# A nanobody against a DUF5675 domain-containing protein

Our target is a DUF5675 domain-containing protein: MKRFELKRRYFPHGTYSTLHREDGSQVCVMVERAWKNNAQGESCITEGTYTMYPHKSPKFGECYALEAKALGVTRYGPSLRSHILIHKANYPSQLQGCLAPGVDFGFVGDEWAVVNSTAAFNALMRELGGEPASLTIVKD

Our starting nanobody, numbered sequentially along its chain, is: QLQLVESGGGLVQAGGSMRLSCAASRNIVNDEVGWHRQAPGKQRELVAKIYGESTYYADSVKGRFTISRDNTKNTVYLQMNSLKVEDTAVYYCAAFDVEEYERYWGQGTQVTVSS

Folding the sequences together gives this model.
């Protein structure tokens, strides 16, 4: 099982991160919502270790979903948090607590964002190869 | 689009019971539906959720509150027993539409538990 680490930096308007392989090399950057006390639909999820599962979303198509039952996160619910996906997006207001990859940080209009999310997402999906993986989320 | 309307709140003595209702404007069979609450000066917190035949409860309400659903009436209920002053809050119904990936909220109903 491949292991990844997400190194987060927290800001009032969003959470901006770098995603790393086990050997420390960077895969991509990521954006999430700001921390709002783990509130479903409003907050990024808690720090800790999750399993990334290949997933098919009616809205987003092929993607990945996160699960860590000990942290209250399940793919389908009902649970404290549920339906937390990795999908294409650029900035926090698009995410409702999900994670979006990008090639680099930048701006979309006046919004701090990740850029080239489609390219980064496709590359991440190819690297994952449709297999489960581990994601450890830490503060940088 | 989904509209949610809560009802059944009010004033109740500690130790008493109350049932909240959440009426939906459409079929919610495939939605994750839940109750959240917000007390004055506190952040909104999850109380209970139902999805299919499965339920989830916050530790603070386990054994006292029961969430249930009547799909023929597009309604979700929260039965609240052994109420405490700490349960005083505005209670909000929320539904998550898995297909549209959208969350909808009601306007809330006040529950006040007096000692």
């Amino acid at each position: 099982m491949k292991r990844f680490e997400l190194k987060r930096r927290y800001f009032p308007h969003g959470t901006y991160s770098t995603l790393h392989r086990e050997d420390g090399s960077q895969v991509c950057v990521m954006v999430e919502r700001a921390w709002k006390n783990n509130a479903q639909g409003e907050s990024c999820i808690t720090e800790g270790t999750y399993t990334m599962y290949p997933h098919k979303s009616p809205k987003f198509g092929e993607c990945y979903a996160l699960e860590a039952k000990a942290l209250g996160v399940t793919r389908y619910g009902p649970s404290l948090r549920s339906h937390i996906l990795i999908h294409k997006a650029n900035y926090p207001s698009q995410l409702q607590g999900c994670l979006a990859p990008g090639v680099d940080f930048g701006f979309v209009g006046d919004e701090w964002a990740v850029v080239n999310s489609t390219a980064a997402f496709n590359a991440l999906m190819r690297e994952l190869g449709g297999e489960p993986a581990s994601l450890t989320i830490v503060k940088d | 689009q989904l509209q949610l309307v809560e009802s059944g709140g009010g004033l109740v003595q500690a130790g008493g019971s109350m049932r909240l209702s959440c009426a939906a404007s459409r079929n919610i069979v495939n939605d994750e539906v839940g109750w959240h609450r917000q007390a004055p000066g506190k952040q909104r917190e999850l109380v209970a959720k139902i999805y299919g035949e499965s339920t989830y409860y916050a530790d603070s309400v386990k054994g006292r509150f029961t969430i249930s659903r009547d799909n023929t009436k597009n309604t979700v209920y929260l039965q609240m027993n052994s109420l405490k002053v700490e349960d005083t809050a505005v209670y909000y119904c929320a539904a998550f539409d898995v297909e549209e990936y959208e969350r909808y909220w009601g306007q809330g109903t006040q529950v006040t538990v007096s000692s």

Every structure and outcome here is a computed prediction, untested by experiment.

## CDR1 and CDR2

We begin with two binder mutations, Glu32 to Lys and Tyr51 to Ile, and it would seem that they leave predicted affinity far lower. Originally, Glu32 hydrogen-bonds to the target's Ser82, and Tyr51 rests against its Tyr76 and Pro78. The variant cannot be placed reliably, so we cannot say whether reversing the charge or losing the ring is responsible.

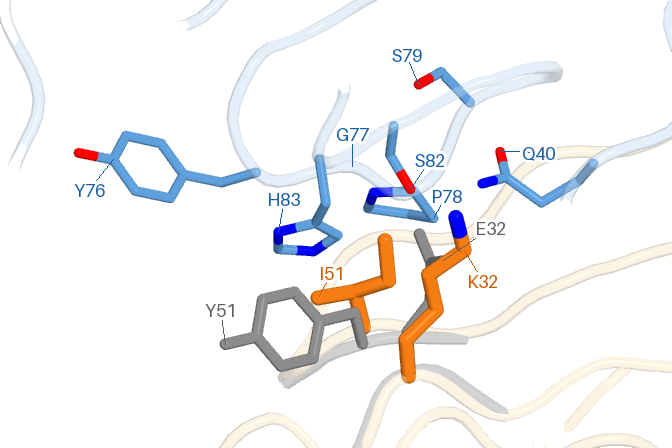
Glu32 to Lys and Tyr51 to Ile are overlaid on the earlier pose, with old side chains gray, new ones orange, and target residues, including Tyr76, Pro78 and Ser82, blue. Each close-up shows one of several predicted models, with close polar atoms joined by dashes; a bond that most other predictions lack is treated as absent in the text.

## CDR3

Predicted binding under Tyr101 to Arg is preserved. Like tyrosine, arginine lies against the target's Lys59, Phe60 and Leu85 and hydrogen-bonds to its His83 backbone, although packing with His83 and Cys98 goes. Its long side chain may partly substitute for the ring, but without a gain we keep tyrosine.

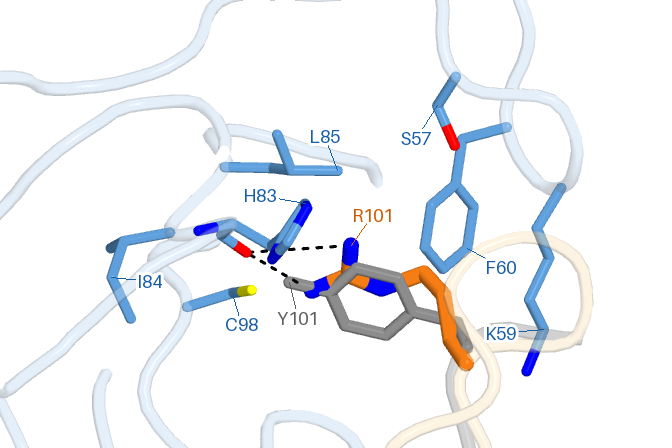
Tyr101 to Arg is shown among the target's Lys59, Phe60, His83 and Leu85.

Pairing Tyr101 to Phe with Arg103 to Asp in the binder is expected to lower affinity sharply. One mutation removes a hydroxyl, and the other reverses a charge beside the target's Gln40. No dependable bound structure emerges, so neither can be singled out.

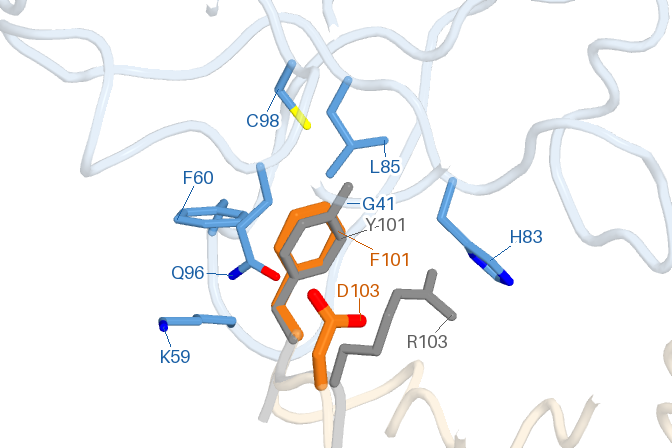
Tyr101 to Phe and Arg103 to Asp are overlaid on the earlier pose, near the target's Phe60, His83 and Gln96.

It would seem that Arg103 to Ser leaves predicted affinity where it was. Arginine leans on the target's Gln40, whereas serine only grazes Gln40, Gly41 and Gln96. The positive charge therefore looks dispensable. We stay with the starting design.

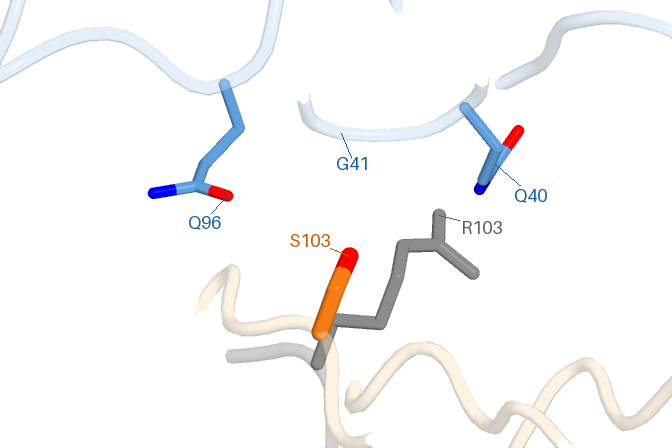
Arg103 to Ser appears beside the target's Gln40, Gly41 and Gln96.

## CDR2 and the target's Pro78 loop

Modelled binding under Tyr56 to Leu is improved. Leucine keeps the contacts with the target's Pro78 and Ser79 and gives up Leu80. Elsewhere, the binder's Arg103 gains a hydrogen bond to target Ser82, while some other CDR3 contacts go. Perhaps the smaller side chain lets the nanobody settle differently. This becomes the best design so far.

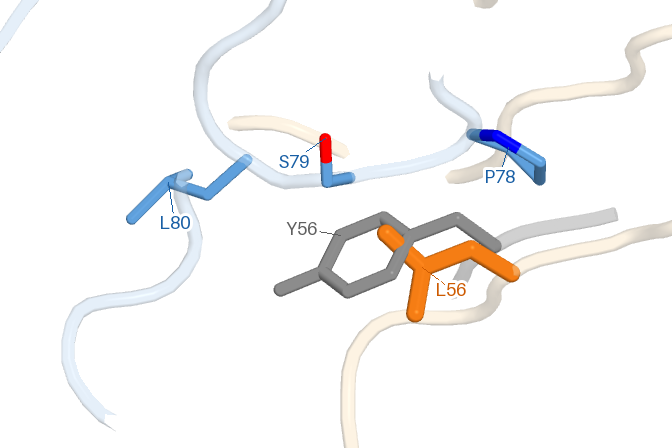
Tyr56 to Leu faces the target's Pro78, Ser79 and Leu80.

## CDR3 around the target's His83 and Gln96

On that background, Tyr101 to His is expected to raise affinity. Histidine retains the packing against the target's Lys59, Phe60, His83 and Leu85, keeps the hydrogen bond to its His83 backbone, and adds contact with Cys98. A compact polar ring may fit this site more comfortably, and we carry it forward.

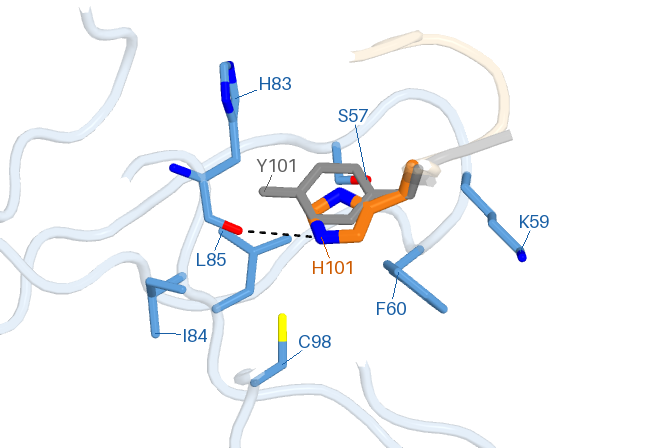
Tyr101 to His is shown with the target's Phe60, His83, Leu85 and Cys98.

It would seem that Glu99 to Gln with Arg103 to Asn leaves predicted affinity higher. Position 99 rests on the target's Pro58 either way. Asn103 trades arginine's bond to target Ser82 for hydrogen bonds to Gln40 and Gln96, and lies against Gly41. An amide both donates and accepts hydrogen bonds, which plausibly suits those glutamines, but we cannot divide the credit. Both mutations join the best design so far.

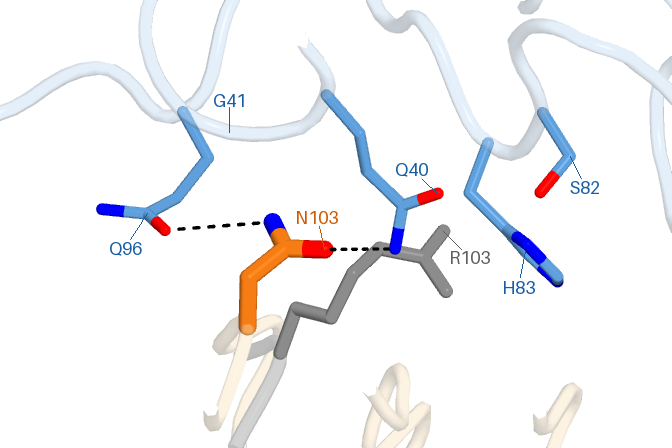
Arg103 to Asn appears with the target's Gln40, Gly41, Ser82 and Gln96.

## CDR1 and CDR2 along the Pro78 loop

Predicted binding under Glu32 to Ser is severely impaired. In the best design so far, glutamate touches the target's Pro78 and hydrogen-bonds to Ser82 and the Ser79 backbone. Serine, presumably too short, holds no lasting contact. The binder's Lys49 and Asn103 also lose their bonds to target Gln40.

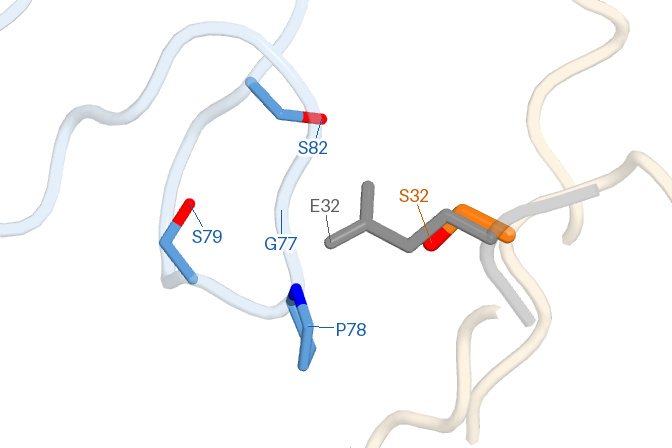
Glu32 to Ser is drawn near the target's Pro78, Ser79 and Ser82.

Thr55 to Leu in the binder is expected to leave affinity intact. Either residue merely brushes the target's Pro78, so the added hydrophobic surface probably has little to cover. Threonine stays.

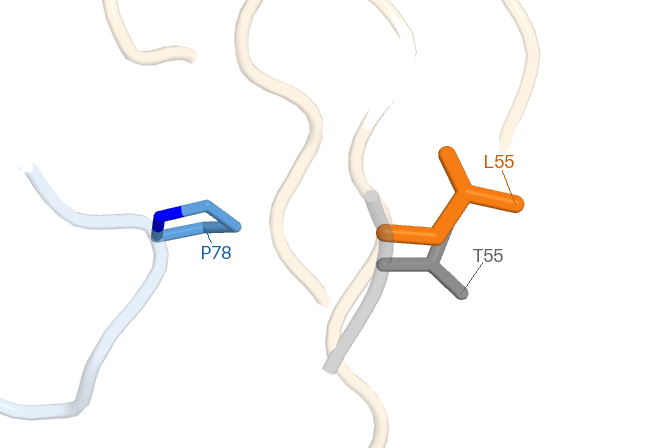
Thr55 to Leu is shown near the target's Pro78.

It would seem that Glu32 to Thr with Ser54 to Thr leaves predicted affinity much lower. Position 54 still meets the target's Pro78, but Thr32 loses glutamate's hydrogen bonds and only skims target Tyr76. The earlier serine variant makes position 32 the likelier cause, though this pair cannot prove it.

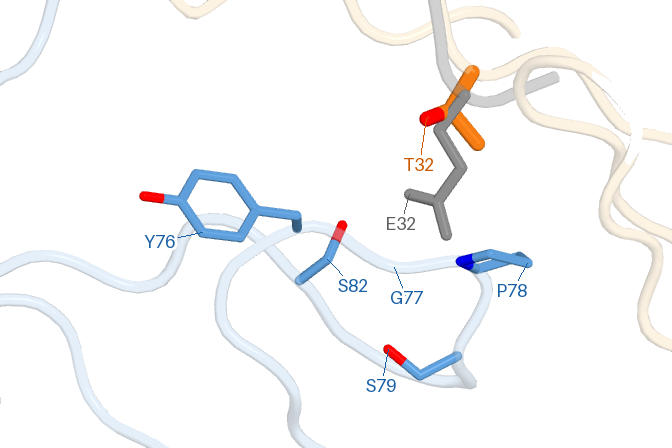
Glu32 to Thr appears with the target's Tyr76, Pro78, Ser79 and Ser82.

## Beside the target's Pro58 and Tyr76

Computed binding under Gln99 to Phe is preserved. Both side chains rest on the target's Pro58, and the ring finds no additional partner, suggesting a tolerant position. We keep glutamine.

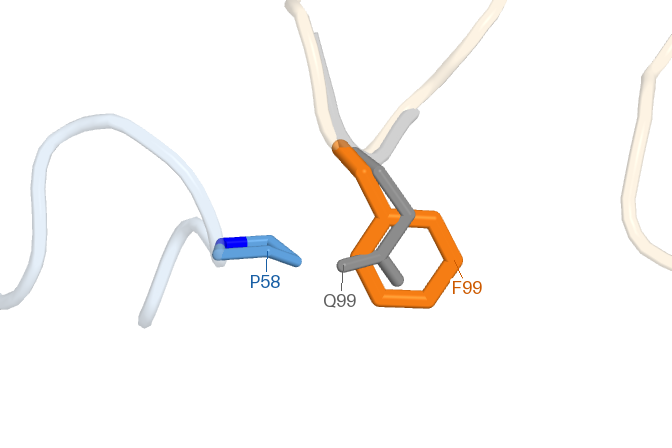
Gln99 to Phe sits beside the target's Pro58.

Tyr51 to Arg is expected to leave affinity about the same. Arginine keeps contact with the target's Tyr76 and Gly77, loses Pro78, and adds a hydrogen bond to the Tyr76 backbone. The exchange apparently balances out, and tyrosine stays.

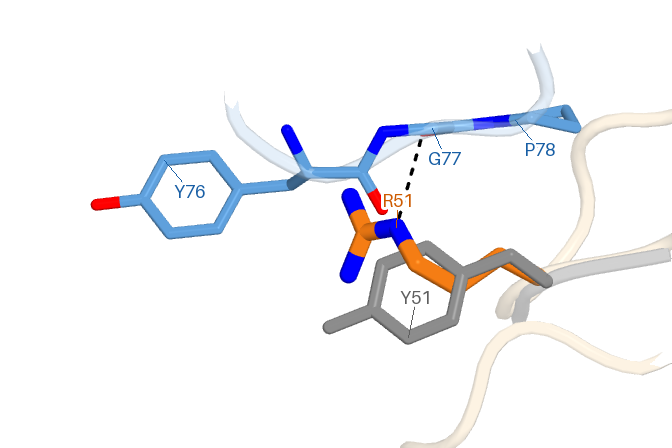
Tyr51 to Arg faces the target's Tyr76, Gly77 and Pro78.

## CDR3 against the target's His83

It would seem that His101 to Thr leaves predicted affinity far lower. Threonine still meets the target's Lys59 and Phe60, but loses the packing with His83, Leu85 and Cys98, along with the bond to the His83 backbone. Histidine, tyrosine and arginine all reach that backbone, so threonine is probably too short. New hydrogen bonds to target Gln96 do not compensate.

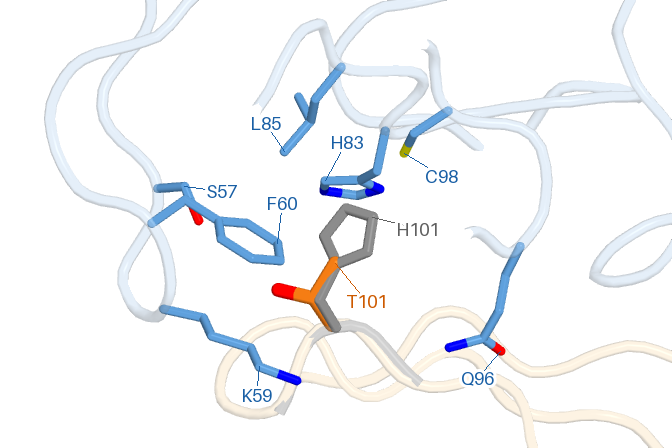
His101 to Thr is drawn among the target's Lys59, Phe60, His83 and Leu85.

Modelled binding under Val98 to Thr is preserved. Valine lies against the target's Pro58, while the similarly shaped threonine only grazes Pro58 and His83. The binder's Glu102 gains a salt bridge to target Lys59, possibly offsetting a small loss. Valine stays.

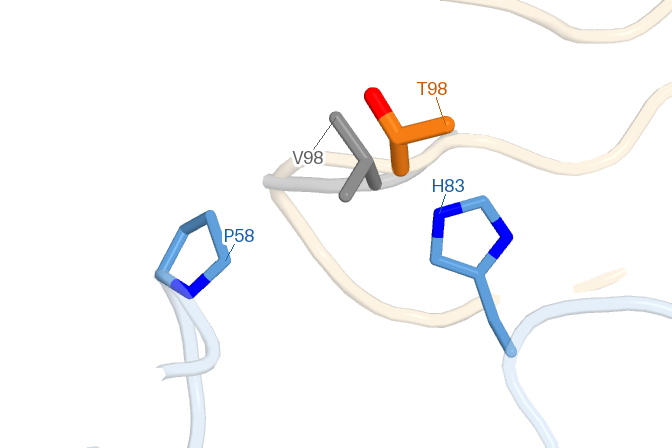
Val98 to Thr appears near the target's Pro58 and His83.

Phe96 to Ser in the binder is expected to lower affinity. The ring's contact with target His83 disappears, and serine scarcely reaches Gln40. The binder's His101 also loses its bond to the His83 backbone, and the salt bridge from Glu102, which appears here too, does not make up the difference.

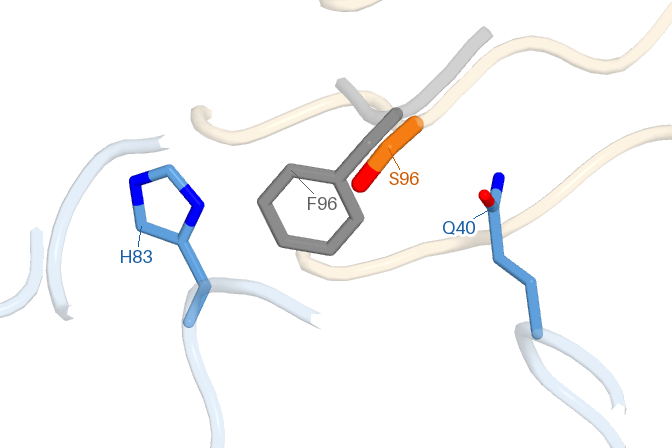
Phe96 to Ser is shown with the target's Gln40 and His83.

It would seem that Phe96 to Thr leaves predicted affinity lower. Threonine and the binder's Trp105 both gain hydrogen bonds to target Gln40, and Glu102 again forms its salt bridge. Yet, like serine, threonine gives up the packing against target His83, suggesting that this aromatic contact is worth more than the added polar ones.

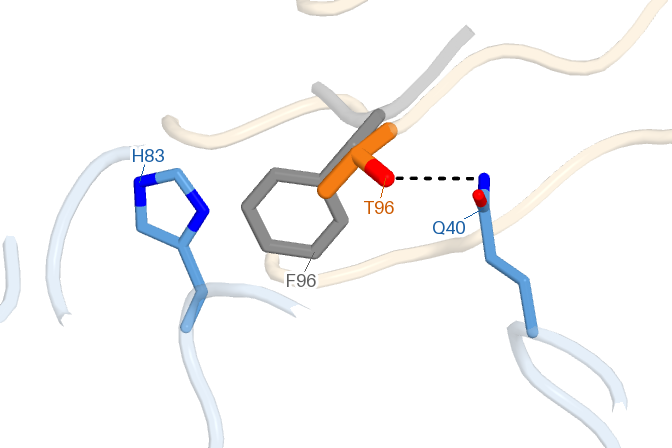
Phe96 to Thr is shown with the target's Gln40 and His83.

## The whole interface

The best design overall carries Tyr56 to Leu, Glu99 to Gln, Tyr101 to His and Arg103 to Asn. It is predicted to bind far better than the start, through a confidently modelled interface.

Its sequence is: QLQLVESGGGLVQAGGSMRLSCAASRNIVNDEVGWHRQAPGKQRELVAKIYGESTLYADSVKGRFTISRDNTKNTVYLQMNSLKVEDTAVYYCAAFDVQEHENYWGQGTQVTVSS

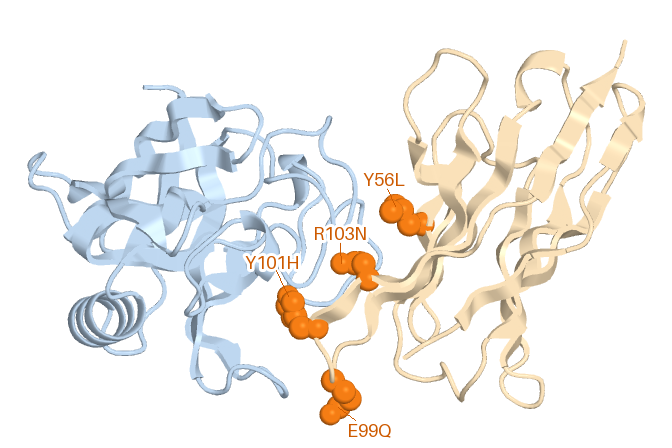
The final complex shows the target in pale blue and the binder in pale orange, with the mutated side chains as orange spheres.

So what does this target want? The predictions favor three anchors on the binder: glutamate at 32, to accept hydrogen bonds from the target's Ser79 and Ser82; phenylalanine at 96, to cover its His83; and a side chain at 101 long enough to reach that residue's backbone, with histidine the best of those tried.

Around these, they favor leucine at 56, against the target's Pro78, and the jointly tested amides at 99 and 103, the latter linking its Gln40 and Gln96. Binder positions 51, 55, 98 and 99 each tolerate the single mutation tried there.

The predictions argue against short polar side chains at any anchor. They also suggest caution with charge reversals at 32 and 103, although each was seen only alongside another mutation.